# Side-chain preferences of a minibinder against ribosomal protein bS6

The target is small ribosomal subunit protein bS6 from Cutibacterium acnes: MRKYEVMIIIDPTVEERQVDSLMEKYLKVITDEKGTVDNVDVWGKRRLAYDIQKKSEGIYVVVNATCEPATIQELDRLLAIDEKIMRTKVMRPEIH

The starting design is a 90-residue helical minibinder: SEIERDTRAELEGAWKALKEAHDAGESKKEVRLPLLLFLALLLTARSRKVAREVLKAHYHETVAFMKRYGVGLEYDEDEKFFKEVKEEVQ

Folding the sequences together gives this model.
Amino acid sequence: MRKYEVMIIIDPTVEERQVDSLMEKYLKVITDEKGTVDNVDVWGKRRLAYDIQKKSEGIYVVVNATCEPATIQELDRLLAIDEKIMRTKVMRPEIH
Amino acid sequence: SEIERDTRAELEGAWKALKEAHDAGESKKEVRLPLLLFLALLLTARSRKVAREVLKAHYHETVAFMKRYGVGLEYDEDEKFFKEVKEEVQ
């Protein structure tokens, strides 16, 4: 298993409870495949440095997970097709 | 082109936000967010050419920010760009 850090930017019109539902749904992909969700930081609405999809705000979520490479690739794929998800990027946290 | 202009505005805006957070002396956690955003935008840019240009202009500071704020991406000297995680590339 490997450690990952995922940046997720959610449509700012999504309500707080819906953000929780979205995260629960998508993060279950990790736990269903025996991975662990190590941390979830929901930063709330923040001004974007630029417009994404003609919106000037977004809801930032940072997820730290430990899982198989295939698991994070499936999560990334599912996030990429959801209209409520404006941008995602999977990264590795600092090693050492 | 419109794609190149949009890409440059996107990346330079994200860079400016990162630099401002750092210069304002915000906490490590508060600066880390715009840093992650800038790196994510570089790696997902619609114009890789512009992304390389922007990274080239800010390379040393970007690497210093990554080290200071605990974000690790490997740099590819041949591509003059950061390597993506292998499960996302190819």
């Amino acid at each position: 298993m490997r450690k990952y850090e995922v940046m997720i930017i959610i449509d700012p019109t999504v309500e707080e409870r819906q953000v929780d539902s979205l995260m629960e749904k998508y993060l279950k992909v990790i736990t269903d495949e025996k991975g662990t969700v190590d941390n979830v930081d929901v930063w709330g609405k923040r001004r974007l440095a630029y417009d994404i999809q003609k919106k000037s705000e977004g809801i930032y979520v940072v997820v730290n997970a430990t899982c198989e490479p295939a698991t994070i690739q499936e999560l990334d794929r599912l996030l990429a097709i959801d209209e409520k998800i404006m941008r995602t990027k999977v990264m590795r946290p600092e090693i050492h | 082109s419109e794609i190149e202009r949009d890409t440059r505005a996107e990346l330079e805006g994200a860079w400016k936000a990162l630099k401002e957070a750092h210069d304002a002396g915000e906490s490590k956690k508060e600066v880390r967010l715009p840093l992650l955003l800038f790196l994510a935008l570089l790696l997902t840019a619609r114009s890789r050419k512009v992304a390389r240009e922007v990274l080239k202009a800010h390379y040393h500071e970007t690497v210093a920010f990554m080290k200071r704020y605990g974000v690790g991406l490997e740099y590819d000297e041949d591509e003059k760009f950061f390597k993506e995680v292998k499960e996302e590339v190819q």

The site lies mainly on the target's β-sheet, where Tyr4, Met7, Ile9, Trp43, Tyr60, Val62, Val90 and Met91 offer nonpolar surface. Charged residues, including Glu5, Asp41, Arg46, Arg87 and Lys89, lie among them. The site also takes in part of a helix, the Tyr50 loop and the tail from Arg92 onward.

All complexes described here are computed models, and the binding outcomes are predictions drawn from them, not measurements. Each candidate is made from and compared with the template, the best design at that point. The first template is the starting design, which has no reliable placement on the target.

## The binder's loop and the middle of helix 2

The Gly72Lys mutant looks neutral for predicted binding. With either residue in this loop the binder lacks a dependable pose, so there are no contacts to compare, and the template stays.

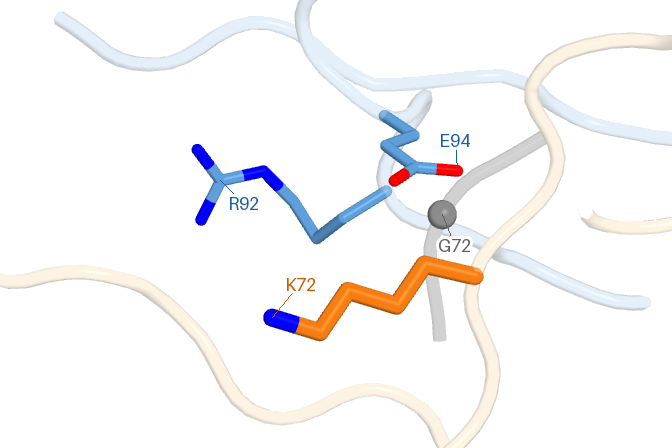
Gly72Lys, with the old residue in gray, the new side chain in orange and target Arg92 and Glu94 in blue. Throughout, dashed lines are the polar contacts of just the one model drawn; the text goes by what most predictions agree on, which may be fewer bonds.

In this model, Leu37Val appears to leave the binder far better at binding the target. A well-defined complex emerges, with Val37 in helix 2 resting against target Met7 and Tyr60. Valine is hydrophobic but shorter than leucine, which probably lets the helix settle close to the sheet. This candidate becomes the template.

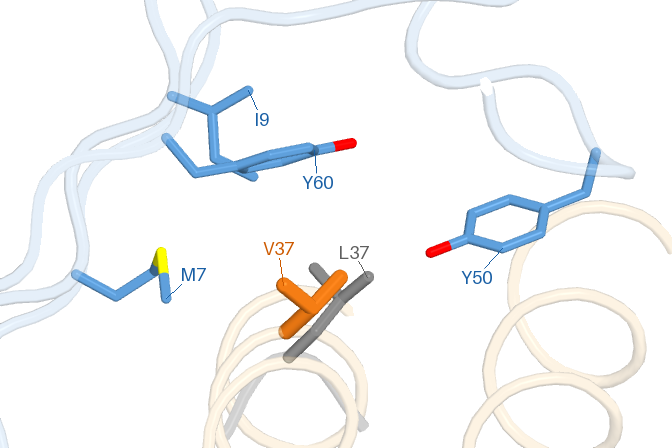
Leu37Val with target Met7, Ile9, Tyr50 and Tyr60.

In this binder, Glu74Ala reduces predicted binding. Neither residue at this loop position holds a lasting contact with the target. Contacts appear elsewhere, including binder Asp6 against target Ile52 and a hydrogen bond from binder Glu10 to target Tyr50, but they do not explain the decline. The template is unchanged.

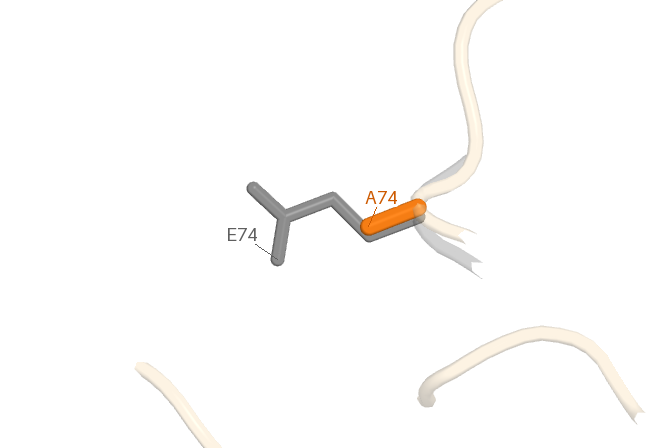
Glu74Ala, with no target residue near enough to draw.

## Helices 1 and 2

Swapping in Ala17Glu probably weakens predicted binding. Ala17 in helix 1 has no persistent partner, whereas glutamate forms a salt bridge with target Arg46, and binder Leu33 and Leu39 gain packing on target Met7 and Met91, respectively. These gains do not account for the likely loss, though stripping water from a carboxylate may cost more than the bridge returns. Alanine stays.

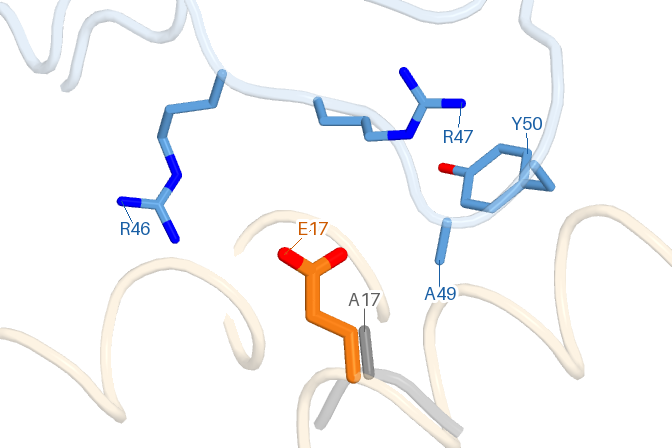
Ala17Glu with target Arg46, Arg47, Ala49 and Tyr50.

The Leu33Lys+Thr44Phe mutant looks like a large step backward in the prediction. In the template, Leu33 lies against target Trp43 and Tyr60, while Thr44 hydrogen-bonds to target Arg87 and packs against it and Lys89. The mutant cannot be placed reliably. A charge on the aromatic patch or a bulky ring replacing the hydroxyl could be responsible, and this candidate does not separate them.

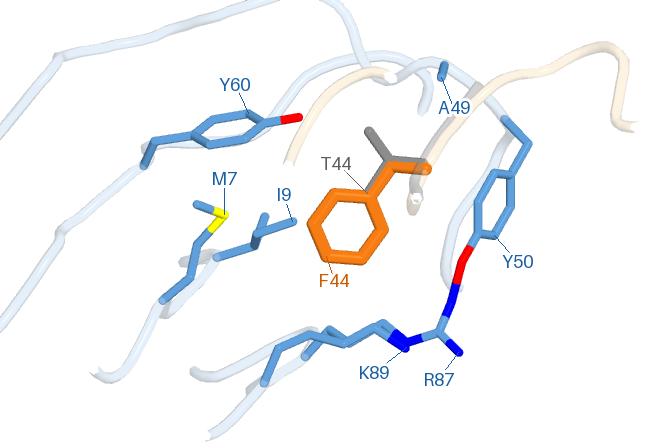
Thr44Phe, with the old binder overlaid on the new pose, near target Met7, Tyr50, Arg87 and Lys89.

In this model, Asp6Glu appears to leave the binder no better or worse. Asp6 in helix 1 forms a salt bridge with target Lys54, and the longer glutamate finds no stable partner. The bridge therefore seems to contribute little, as is common for exposed ion pairs. The template keeps aspartate.

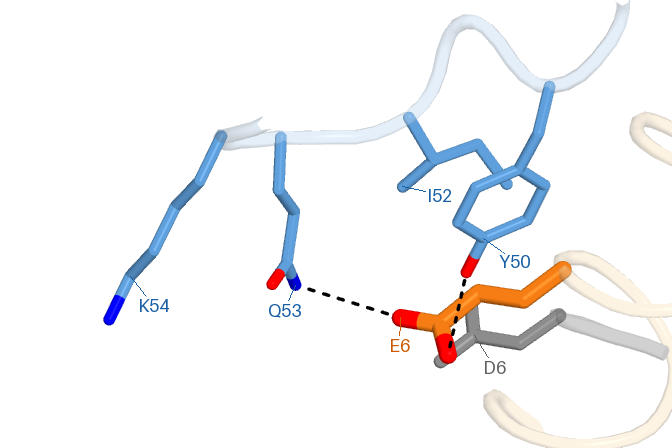
Asp6Glu with target Tyr50, Ile52, Gln53 and Lys54.

In this binder, Leu33Tyr sharply reduces predicted binding. Leucine's packing against target Trp43 and Tyr60 gives way to an uncertain pose. Although those partners are aromatic, the space beside them apparently does not suit a larger, rigid ring with a polar tip.

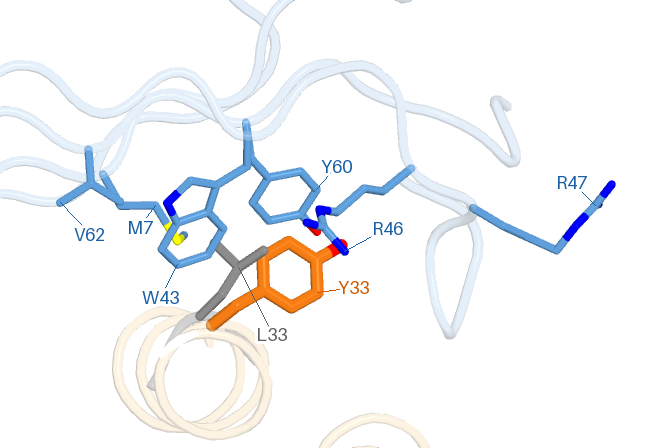
Leu33Tyr with target Met7, Trp43, Arg46 and Tyr60.

## The sheet and its margins

Swapping in Val71His is likely to leave a weaker binder, according to the model. Val71 in the binder's loop only grazes target Glu94, and histidine instead brushes target Glu5 and Arg92. The binder shifts, and its Val85 loses packing against target Tyr4, Val90 and Met91. Any penalty may thus arise away from the mutation, which is not retained.

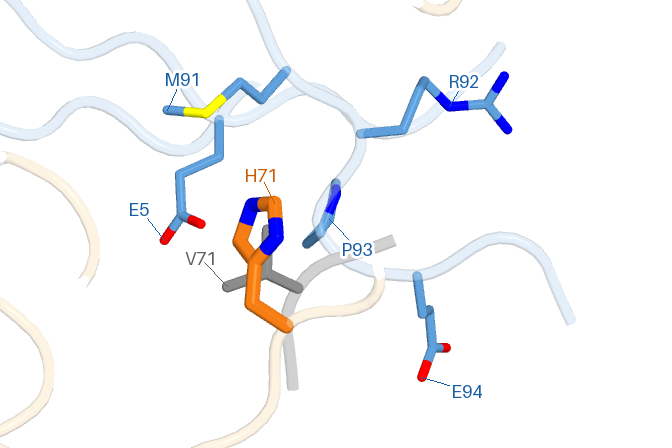
Val71His with target Glu5, Met91, Arg92, Pro93 and Glu94.

The Glu30Leu+Leu41Asn mutant looks far worse in the prediction. Both positions are in helix 2, where Glu30 lies against target Trp43 and Leu41 against target Ile52 and Arg87. After the change, no dependable complex remains. Losing either the charge at 30 or the hydrophobic side chain at 41 could matter, so neither takes the blame alone.

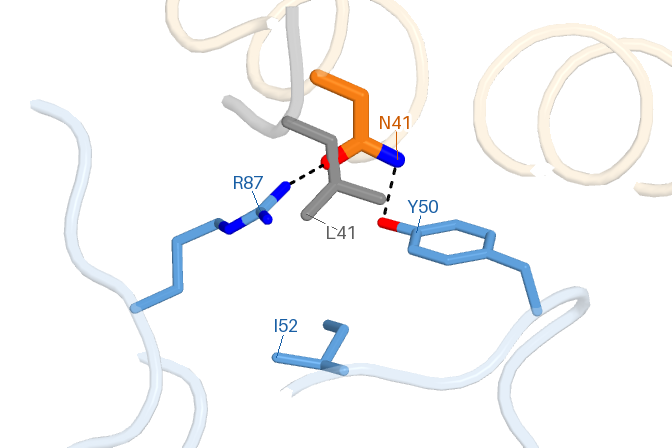
Leu41Asn with target Tyr50, Ile52 and Arg87.

In this model, Gly13Gln appears to leave the binder much worse at binding. Gly13 makes only glancing contact with target Tyr50, yet glutamine leaves the pose unresolved. Helix 1 probably passes too close to that target loop to admit a long side chain.

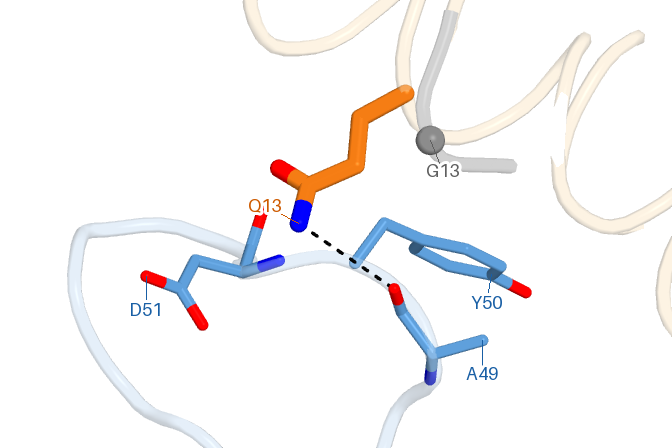
Gly13Gln with target Ala49, Tyr50 and Asp51.

In this binder, Leu33Arg greatly reduces predicted binding. The defined pose is again lost, along with leucine's contacts to target Trp43 and Tyr60. Arginine, tyrosine and lysine are all longer and more polar than leucine, suggesting that this patch needs a compact aliphatic partner.

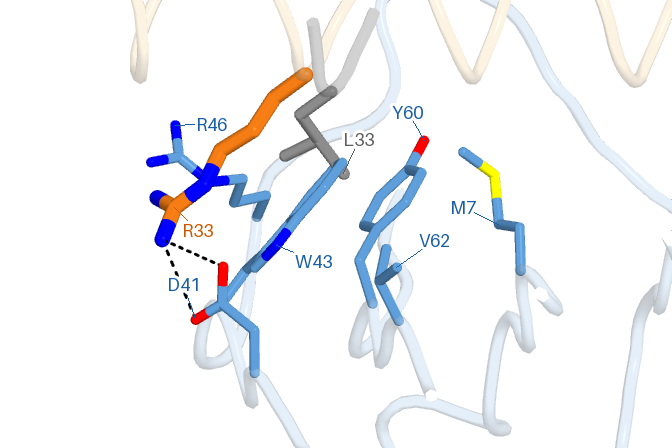
Leu33Arg with target Met7, Asp41, Trp43, Arg46 and Tyr60.

Swapping in Val85Gln is predicted to give a stronger binder. Val85 in helix 4 packs against target Tyr4, Val90, Met91 and Arg92. Glutamine keeps the Met91 and Arg92 contacts and adds a hydrogen bond to the Arg92 backbone, while binder Glu87 gains a salt bridge with target Arg2. These polar interactions plausibly outweigh the lost packing, and the mutation joins Leu37Val in the template.

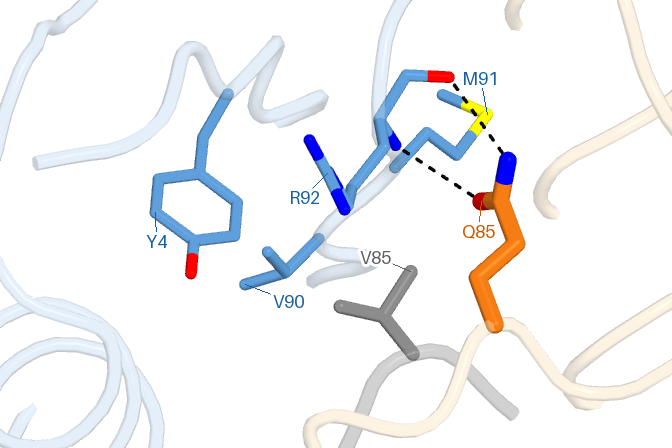
Val85Gln with target Tyr4, Val90, Met91 and Arg92.

## From the Tyr50 loop across the sheet

The Glu10Val+Gly13Phe mutant looks like a major setback for predicted binding. In the template, Glu10 packs against target Ile52 and pairs with target Arg87, while Gly13 skims target Leu48, Ala49 and Tyr50. The mutant has no trustworthy placement. Crowding at position 13 would agree with Gly13Gln, but the lost salt bridge may also contribute.

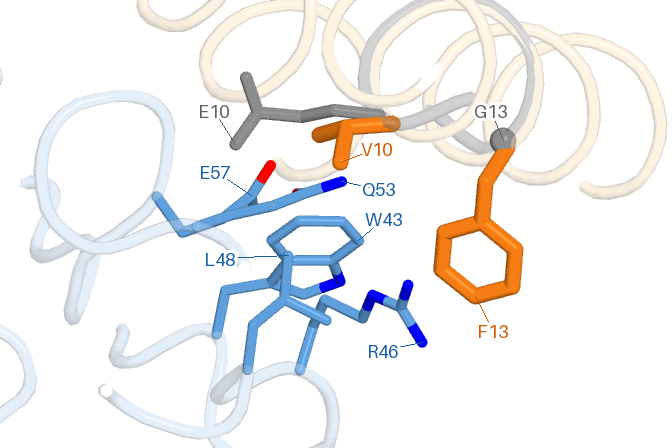
Glu10Val+Gly13Phe, with the old binder overlaid on the new pose, near target Trp43, Arg46, Leu48, Gln53 and Glu57.

In this model, Val37Tyr appears to leave the binder far weaker. Valine fits against target Met7, Leu48 and Tyr60, whereas tyrosine yields no settled complex. Leucine also gave none in the starting design, so limited room is the likely constraint.

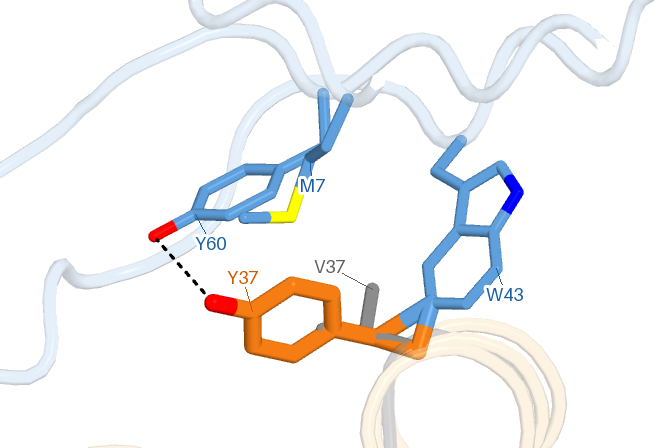
Val37Tyr, with the old binder overlaid on the new pose, near target Met7, Trp43 and Tyr60.

In this binder, Pro34Leu+Glu74Ala strongly boosts predicted binding, and both mutations enter the template. Pro34 lightly touches target Leu48, and Leu34 has no lasting target contact. Position 74, previously free, now packs against target Tyr4, Val90 and Met91. The pose shifts, bringing binder Leu36 and Leu39 onto target Met91 and binder Leu33 onto target Arg46. In exchange, binder Glu10, Ala17 and Glu30 lose their packing on target Ile52, Leu48 and Trp43, respectively.

Replacing proline may regularize helix 2 and permit a pose in which the small, nonpolar Ala74 reaches the sheet. Glu74Ala alone was unfavorable on an earlier template, and Pro34Leu is untested alone, so the gain is credited to the pair.

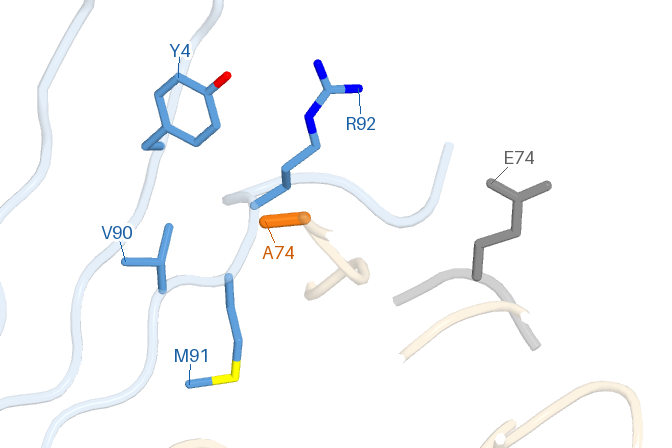
Glu74Ala, with the old binder overlaid on the new pose, near target Tyr4, Val90, Met91 and Arg92.

Swapping in Ala9Ile+Ala40Arg is expected to leave a weaker binder. Ala9 packs against target Tyr50, whereas isoleucine only brushes it and Ile52. Arg40 keeps alanine's contacts with target Met7 and Lys89 and reaches Ile9 and Arg87, but places its positive charge beside that of Arg87. Binder Glu10 loses its salt bridge to target Arg87 and approaches the like-charged target Asp51, while binder Glu30 and Leu33 lose their contacts with target Arg46. Poorer electrostatics probably outweigh the added packing, although neither mutation is isolated. The template stands.

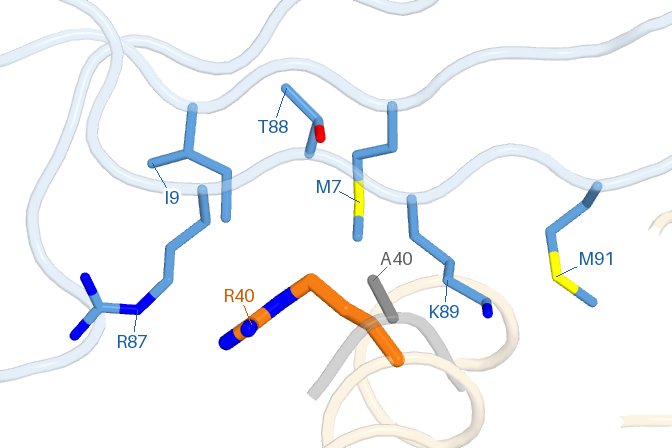
Ala40Arg with target Met7, Ile9, Arg87 and Lys89.

## The interface as a whole

The best design carries Pro34Leu+Leu37Val+Glu74Ala+Val85Gln. It has a confidently modeled interface and is predicted to bind far better than the start.

Its sequence is: SEIERDTRAELEGAWKALKEAHDAGESKKEVRLLLLVFLALLLTARSRKVAREVLKAHYHETVAFMKRYGVGLAYDEDEKFFKEQKEEVQ

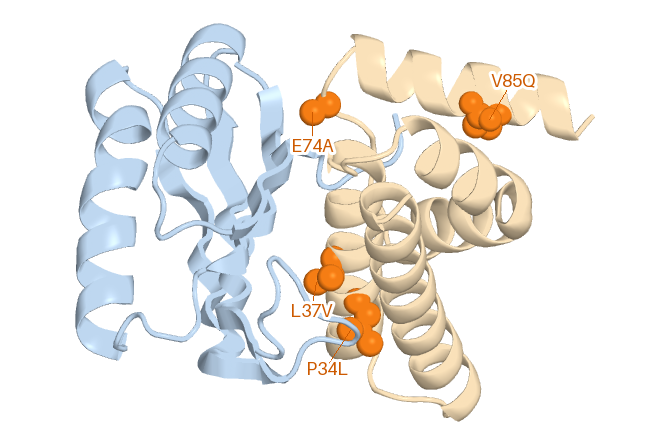
The whole complex, with the target in pale blue, the binder in pale orange and the side chains that differ from the start as orange spheres.

The predictions favor a helix that lays compact aliphatic side chains on the target's sheet. Binder Leu33 and Val37 cover target Met7 and Tyr60, with Leu33 also reaching Trp43. Binder Leu36 and Leu39 meet target Met91, and binder Ala40 fits against target Met7 and Lys89. In the binder's loop, Gly70 and Gly72 form backbone hydrogen bonds with target Glu94 and Arg92. Binder Ala74 suits the target's Tyr4, Val90 and Met91 patch when accompanied by Leu34. Binder Gln85 is favored when introduced, although it is not among the contacts of the final pose.

Around this core, the models favor complementary polar groups. Binder Glu10, Glu30 and Asp78 pair with target Arg87, Arg46 and Lys89, and binder Lys29 and Arg32 pair with target Asp41 and Glu5. Binder Thr44 and Tyr75 hydrogen-bond to target Arg87 and Asp76. An added salt bridge is not necessarily a gain, however. The predictions argue against long or polar residues at binder position 33, side chains larger than valine at 37, bulk at 13 and, more tentatively, positive charge beside target Arg87.